The target is a bacterial peptidase M23 domain-containing protein, with this sequence (possibly a single domain): MTQPARGKLVQRFGQDTKTGSSAKGATFETRLRAQVVAPFDGKVVFAGPFKGYGQILIIQHGDAYHTLLAGIARVDATLGQLLLAGEPVGVMGSQEAGTRLYVEVRRKGQPVNPLPWFTAARDKVRG

The starting nanobody, numbered sequentially along its chain, is: QVQLQESGGGLVQAGGSLRLSCAASGNISSTDFMGWYRQAPGKEREFVAAILGTDFTLYADSVKGRFTISRDNAKNTVYLQMNSLKPEDTAVYYCASLSSGYWGQGTQVTVSS

A model of the two together, with the target as the first chain:
Amino acid sequence: MTQPARGKLVQRFGQDTKTGSSAKGATFETRLRAQVVAPFDGKVVFAGPFKGYGQILIIQHGDAYHTLLAGIARVDATLGQLLLAGEPVGVMGSQEAGTRLYVEVRRKGQPVNPLPWFTAARDKVRG
Amino acid sequence: QVQLQESGGGLVQAGGSLRLSCAASGNISSTDFMGWYRQAPGKEREFVAAILGTDFTLYADSVKGRFTISRDNAKNTVYLQMNSLKPEDTAVYYCASLSSGYWGQGTQVTVSS
Repeated sequence: MTQPARGKLVQRFGQDTKTGSSAKGATFETRLRAQVVAPFDGKVVFAGPFKGYGQILIIQHGDAYHTLLAGIARVDATLGQLLLAGEPVGVMGSQEAGTRLYVEVRRKGQPVNPLPWFTAARDKVRG
Repeated sequence: QVQLQESGGGLVQAGGSLRLSCAASGNISSTDFMGWYRQAPGKEREFVAAILGTDFTLYADSVKGRFTISRDNAKNTVYLQMNSLKPEDTAVYYCASLSSGYWGQGTQVTVSS
């Protein structure tokens, strides 16, 4: 699994949010105009603008997993597109307000901590 | 084979409510990314709402605050609760598995003034 964009973790899965709920994903602070990539092979099952989320991209990985990416400035992937891990799918914003990428991973519809998917890849050249 | 069966459509006065149901059978998992679309005469089919798991929901701006998508995994059924209905909501409503690309045959909703 590949982290969808390089960046500093600024919100962890399960961390309390300002609205009083626990985070169902992780948020990364990226560089301006950072490239966003597919974290794993999959198919785009939703892509588009959505009020309150910026651009949203949802990727299905096999039968059991989905990745939800939100806060993207421009999504280049389209509905139904087949993706390879590491394939570019969009770009983060050119201003500080557009550099927060929200990542949620769901297994059989239930949110799971996305960081174990990325830590192995981050620590080794093979990932 | 995989089947999606919509029910709950009908005629209702403006301001009223209806609940649509979509029963899934076959190979569709109750955890699939499921959604509702609608098509009014002479218009393209448009997105209404979608649900992943039991708690991730998306809504079109035109229905946000009035419609609620939900699911009952034990019954393998997805619901669309439609409140404060307007004549503009008149359409054939289709259930879909966004993960698998399967569609139901649709159920008519007619909102009279």

Every structure, outcome and effect on binding described here is predicted by computation, not measured.

The first round makes T31→G + F33→Y in the binder's CDR1. T31 rests against target K108, and F33 against target V45, F46 and I58. The variant ranks far lower than the starting design, which remains the incumbent. It has no reliable docked position, so its contacts are unknown. A tyrosine hydroxyl may be costly to bury in this nonpolar patch, but glycine also removes a side chain and loosens the backbone.

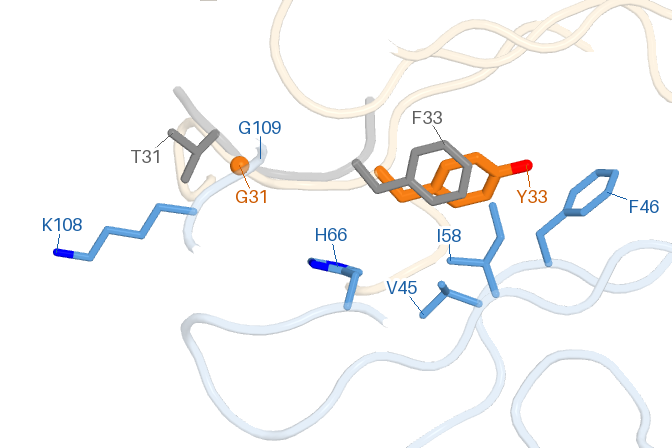
F33→Y and T31→G near target V45, F46, I58 and K108, with old side chains gray, new ones orange and target residues blue. Here and below, any dashes link polar atoms that lie close in one sampled model; the text follows the consensus of the predictions, so the two can differ.

Round 2 tries G53→Q + L58→V in CDR2. G53 only grazes target R106 and G109, while L58 lies against target F46 and F50. The calculation strongly disfavors the pair and cannot place the binder with confidence. Glutamine may crowd a spot suited to glycine, or the shorter valine may fall short of the two aromatic rings.

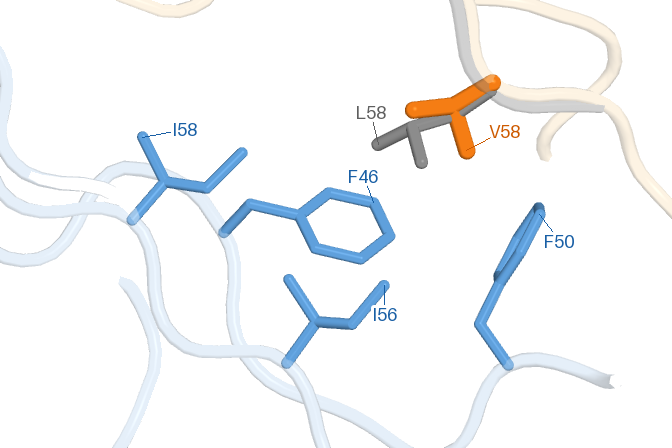
L58→V, laid onto the incumbent's pose, beside target F46 and F50.

Next comes D55→W + S99→Q. D55 forms salt bridges with target K24 and R106, and S99, in CDR3, hydrogen-bonds to target Q60. This design scores far below the incumbent, and its placement is uncertain. Tryptophan cannot supply the negative charge that pairs with those two basic residues, a plausible cause, although the longer side chain at 99 may contribute.

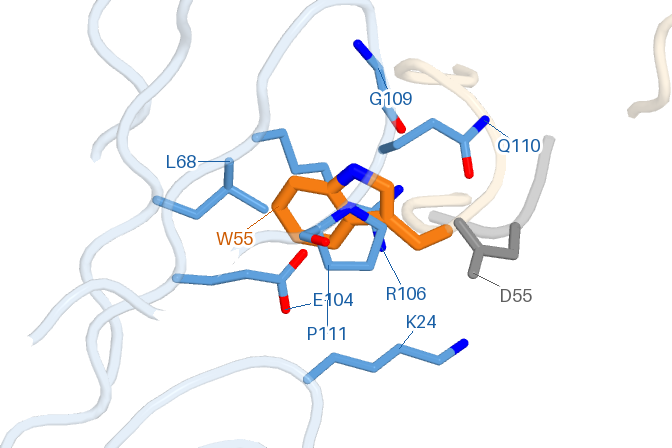
D55→W, laid onto the incumbent's pose, near target K24 and R106.

Round 4 makes L58→I + S99→N, replacing the leucine against target F46 and F50 and the serine bonded to target Q60. The variant ranks higher and becomes the incumbent. Binder I58 keeps both aromatic partners. N99 touches Q60, hydrogen-bonds to target H66 and makes a backbone hydrogen bond to target K43. Binder F56 gains contact with target F50 and I56, while binder F47 loses F50. The gain could come from the richer polar network, from a rearranged hydrophobic cluster, or from both.

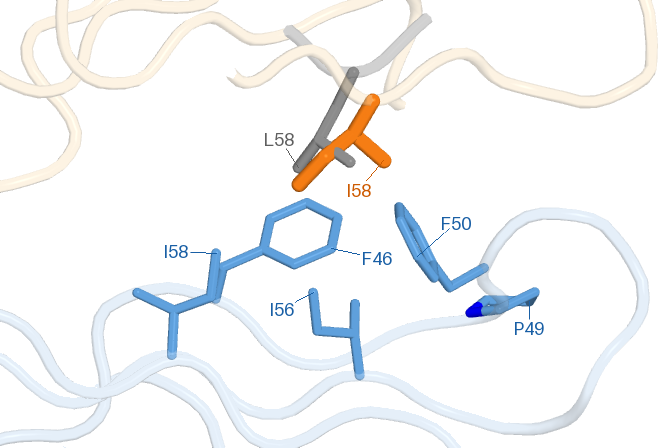
L58→I beside target F46, F50 and I56.

In round 5, L52→F + I58→L alters two aliphatic residues. L52 lies against target H66, L68 and R106, with a backbone hydrogen bond to R106, and binder I58 meets target F46 and F50. The result is far inferior by the score, with no dependable binding position. The starting design docked with leucine at 58, so suspicion falls more on the bulky ring at 52.

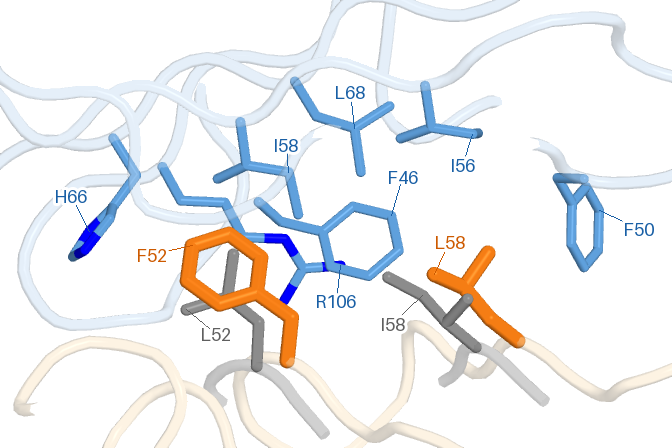
L52→F and I58→L among target F46, F50, H66, L68 and R106.

Round 6 tests D55→E + L98→E. D55 holds the salt bridges to target K24 and R106, and L98 just brushes target V45. The variant ranks much lower, and its docking is unresolved. Glutamate at 55 keeps the charge but reaches farther, which may spoil the geometry. At 98 it brings a charge next to a nonpolar valine, which could be just as harmful.

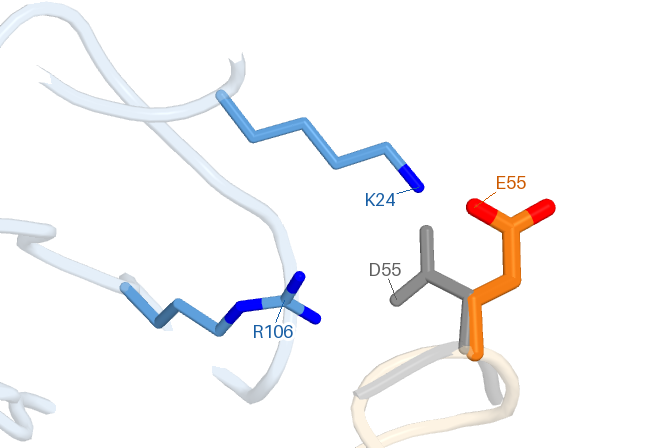
D55→E, laid onto the incumbent's pose, with target K24 and R106.

With F33→Y + I58→V, round 7 changes both sides of target F46: binder F33 touches it along with target V45 and I58, and binder I58 touches it along with target F50. The calculation heavily disfavors this design and finds no trustworthy pose. Each mutation has appeared before in another losing pair. This suggests that the patch wants full nonpolar coverage, though neither is tested alone.

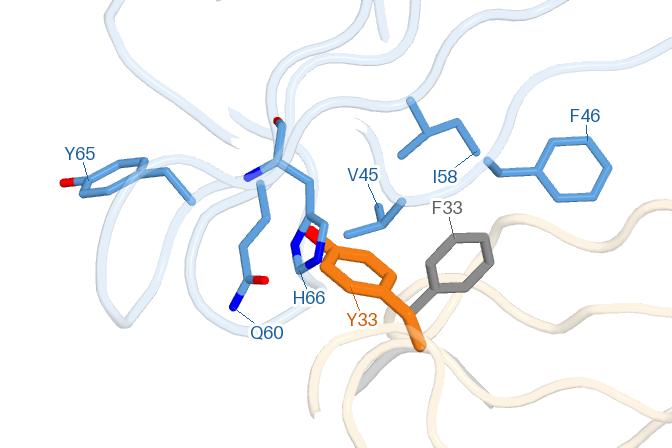
F33→Y, laid onto the incumbent's pose, facing target V45, F46 and I58.

Round 8 introduces D55→T + I58→L, at the aspartate bridging target K24 and R106 and the isoleucine against target F46 and F50. It scores far below the incumbent. T55 makes a hydrogen bond to R106, but both salt bridges are gone. L58 still meets both rings, while binder F56 loses target F50 and I56. A neutral hydrogen bond is probably a poor substitute for the charge pairing, and the thinner hydrophobic cluster may add to the cost.

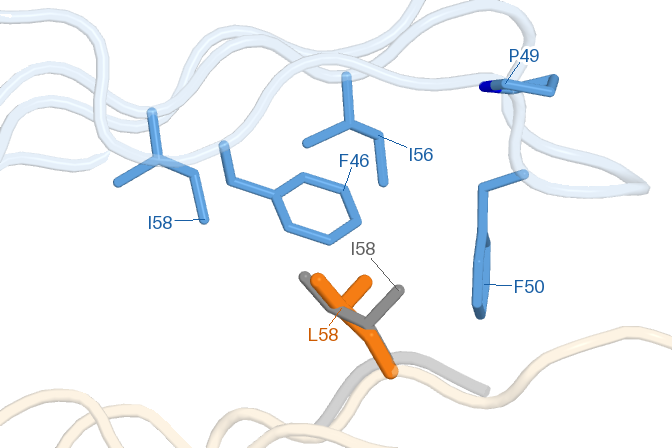
I58→L beside target F46, F50 and I56.

The mutations in round 9 are D32→K + I58→Y. D32 sits against target K108, and binder I58 against target F46 and F50. By the score the variant is much inferior, and it lacks a convincing docked arrangement. Lysine would put like charges together at K108, and tyrosine may be too large for the space by the rings.

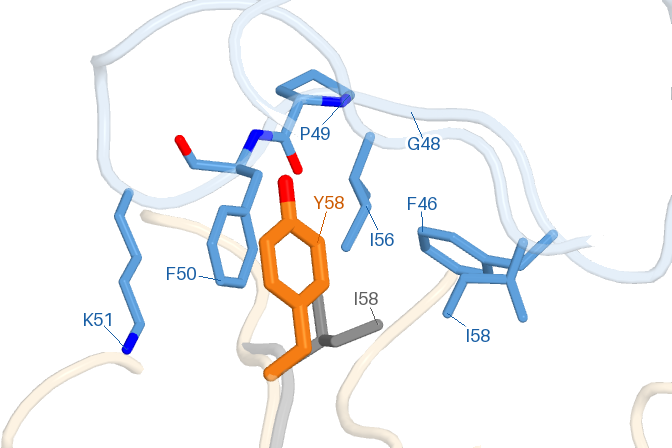
I58→Y, laid onto the incumbent's pose, near target F46 and F50.

Round 10 makes F56→D + N99→S. Binder F56 nestles against target F50, I56 and L68, while N99 engages target K43, Q60 and H66. The design ranks far lower, with no settled pose. Serine at 99 was compatible with docking in the starting design, so the likelier problem is the aspartate, which trades a ring for a charge among three hydrophobic residues.

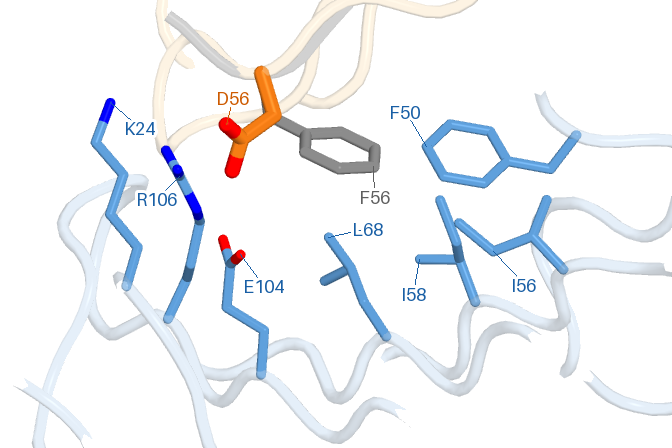
F56→D, laid onto the incumbent's pose, near target F50, I56 and L68.

In round 11 the pair is T57→L + N99→W. T57 has only glancing contact with target F50 and K51, whereas N99 touches target Q60 and hydrogen-bonds to K43 and H66. The calculation disfavors the pair by a wide margin and leaves the binder's position in doubt. The broad double ring of tryptophan may not fit at 99, but an effect of leucine on CDR2 cannot be excluded.

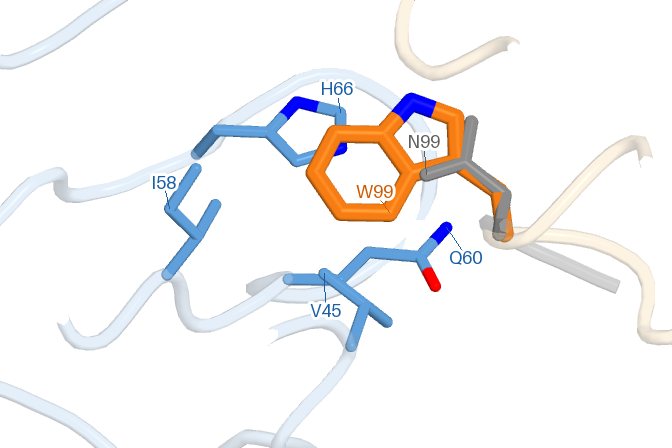
N99→W, laid onto the incumbent's pose, near target V45, Q60 and H66.

Round 12 applies D32→Q + D55→Y to the aspartate beside target K108 and the one paired with target K24 and R106. The variant scores far below the incumbent and cannot be docked reliably. It removes two negative charges facing basic residues, so lost electrostatic attraction is a reasonable inference.

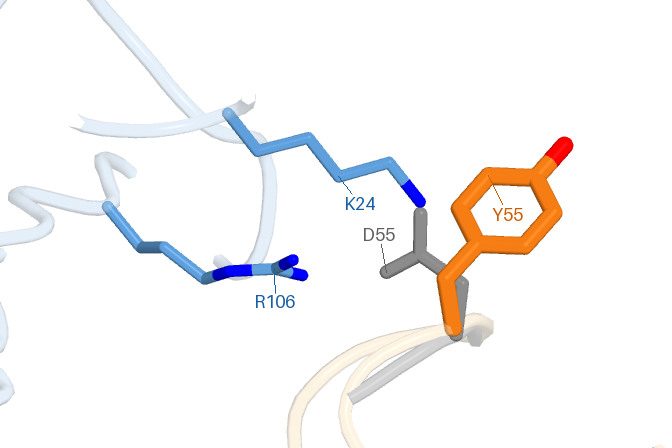
D55→Y, laid onto the incumbent's pose, with target K24 and R106.

Round 13 tries D32→H + I58→F, where the old residues touch target K108 and target F46 and F50, respectively. This design ranks much lower. The binder shifts on the target, and H32 makes no lasting contact. F58 touches F50 and target L68 but no longer F46. Binder F47 likewise trades F46 for F50, and binder F56 loses target F50 and I56. The larger ring may push the hydrophobic cluster out of register, although the change at 32 could also move the binder.

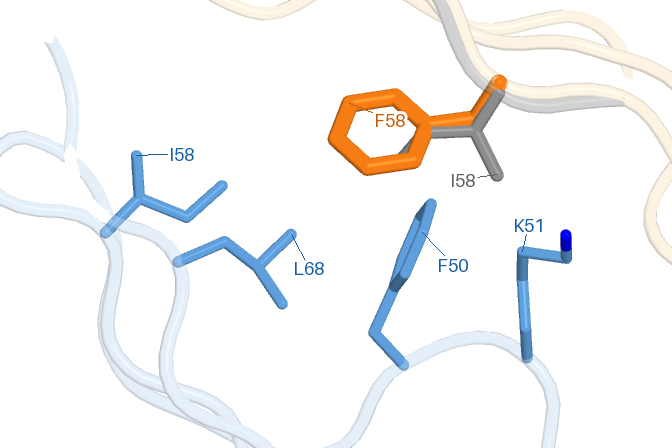
I58→F, with the old binder laid onto the new pose, near target F50 and L68.

For round 14 the mutations are F33→Y + L52→Y. F33 covers target V45, F46 and I58, and L52 lies along target H66, L68 and R106. The variant is far inferior by the score, and no credible pose emerges. Both mutations add bulk and a hydroxyl at positions already in close contact, so crowding or an unsatisfied polar group could be responsible.

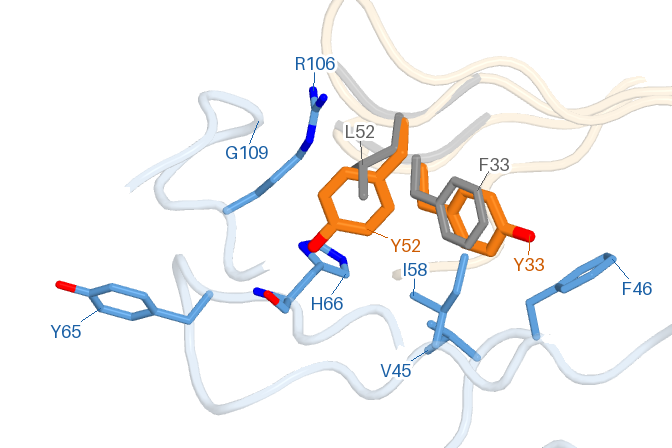
L52→Y and F33→Y, laid onto the incumbent's pose, near target V45, F46, H66 and R106.

Round 15 combines L52→F + L98→I. L52 touches target H66, L68 and R106, and L98 skims target V45. The calculation strongly disfavors it. F52 keeps H66 and R106 but loses L68 and the backbone hydrogen bond to R106. I98 sits more fully against V45, yet binder N99 loses its contacts with target K43, Q60 and H66. Either the ring at 52 or the new branching at 98 may displace N99, and the extra nonpolar contact apparently does not compensate.

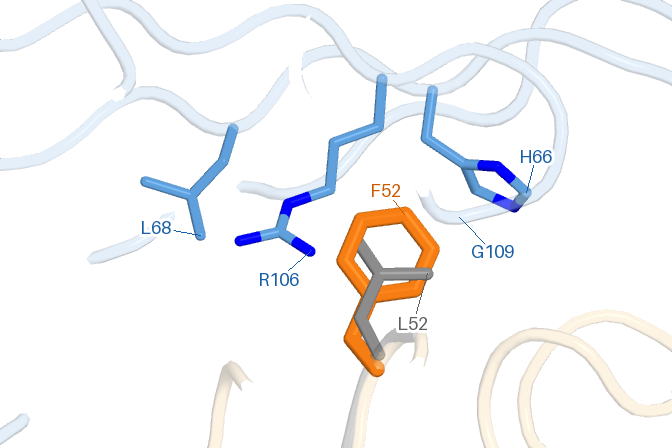
L52→F near target H66, L68 and R106.

Round 16 makes T31→L + I58→L. In the incumbent, T31 has no persistent target contact, and binder I58 meets target F46 and F50. The variant ranks far lower. L31 also stays clear of the target, and L58 touches the same two rings, so the contacts do not explain the drop. A preference for isoleucine's shape at 58 would fit the earlier rounds, but the mutation at 31 could matter too.

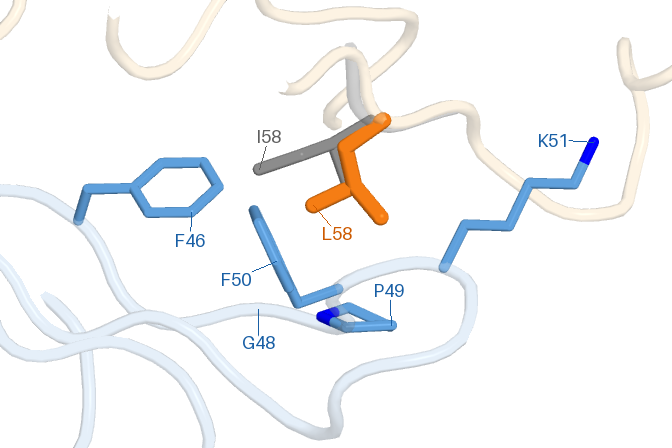
I58→L, with the old binder laid onto the new pose, beside target F46 and F50.

Round 17 tests L98→T + N99→Y in CDR3. L98 makes only slight contact with target V45, and N99 engages target K43, Q60 and H66. The calculation favors this variant, and it becomes the incumbent. T98 hydrogen-bonds to the backbone of V45 and rests against V45 and target L79. Y99 gives up the bond to H66 but keeps the backbone bond to K43, lies across K43, V45, Q60 and target G62, and hydrogen-bonds to the G62 backbone. Binder D32 also gains a hydrogen bond to Q60. Both new side chains pair a nonpolar surface with a hydroxyl, which seems to suit a region with exposed backbone, though their contributions cannot be separated.

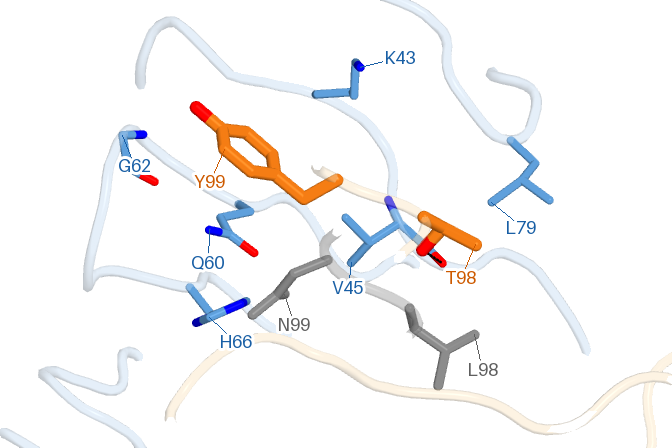
N99→Y and L98→T among target K43, V45, Q60, G62 and L79.

In round 18, L52→G + T98→N replaces the leucine now touching target H66 and R106 and the threonine against target V45 and L79. The design scores far below the incumbent, with an indeterminate pose. Glycine probably leaves a gap at 52, while asparagine can still hydrogen-bond but lacks threonine's methyl group and branched shape.

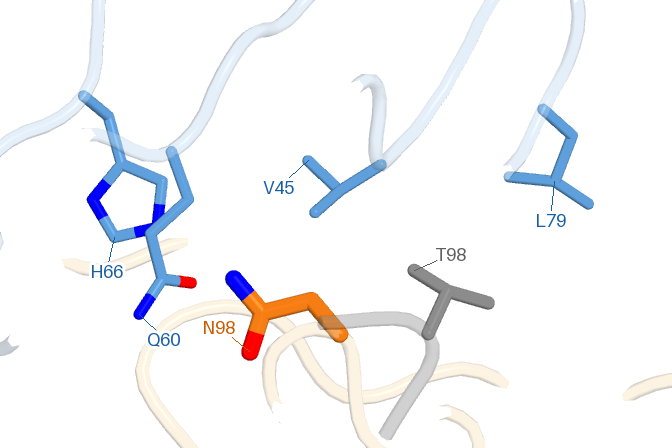
T98→N, laid onto the incumbent's pose, near target V45 and L79.

Round 19 makes L52→V + I58→K. L52 contacts target H66 and R106, and binder I58 contacts target F46 and F50. The calculation disfavors the variant sharply and cannot settle on how it docks. Valine may be too short at 52, and lysine brings a charge into the hydrophobic cluster.

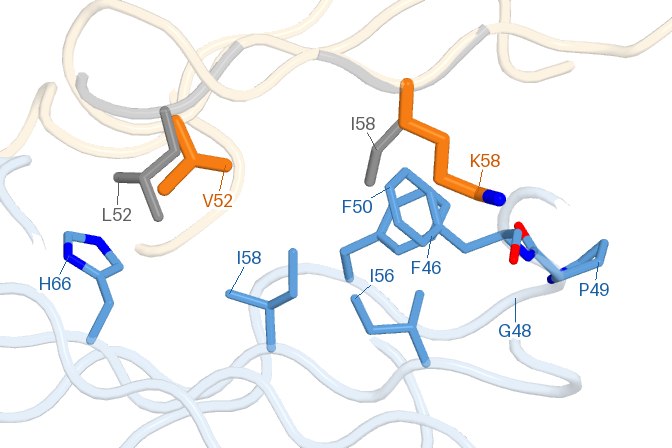
I58→K and L52→V, laid onto the incumbent's pose, near target F46, F50 and H66.

The best design is the one from round 17, carrying L58→I + L98→T + S99→Y relative to the start. It ranks far higher than the starting nanobody, and its interface is predicted with confidence. Its sequence is: QVQLQESGGGLVQAGGSLRLSCAASGNISSTDFMGWYRQAPGKEREFVAAILGTDFTIYADSVKGRFTISRDNAKNTVYLQMNSLKPEDTAVYYCASTYSGYWGQGTQVTVSS

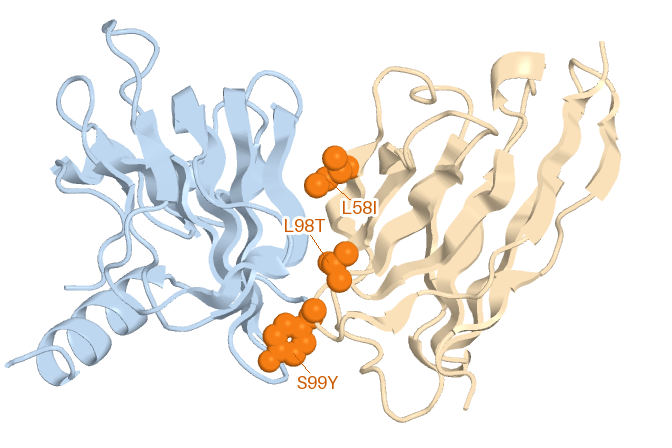
The final complex, with the target pale blue, the binder pale orange and side chains that differ from the start as orange spheres.

Because mutations always came in pairs, the preferences at single positions remain inferences. The predictions favor a closely fitted nonpolar cover over target V45, F46, F50, I56, I58 and L68, supplied by binder phenylalanines at 33, 47 and 56 and isoleucine at 58. Beside it, they favor leucine at binder position 52 against target H66 and R106, and aspartate at 55 to pair with target K24 and R106. In CDR3, they favor threonine at 98 and tyrosine at 99, which combine surface contact with hydrogen bonds to the backbone of target V45 and G62. Binder T31 and D32 complete the interface at target K108 and Q60.

The changes to avoid, as far as these predictions go, are a charge in the hydrophobic cluster, a hydroxyl on binder F33, a larger or smaller side chain at 52 or 58, and replacement of either aspartate, at 32 or 55. Even conservative swaps appear in strongly disfavored designs, so shape seems to matter here as much as chemical class.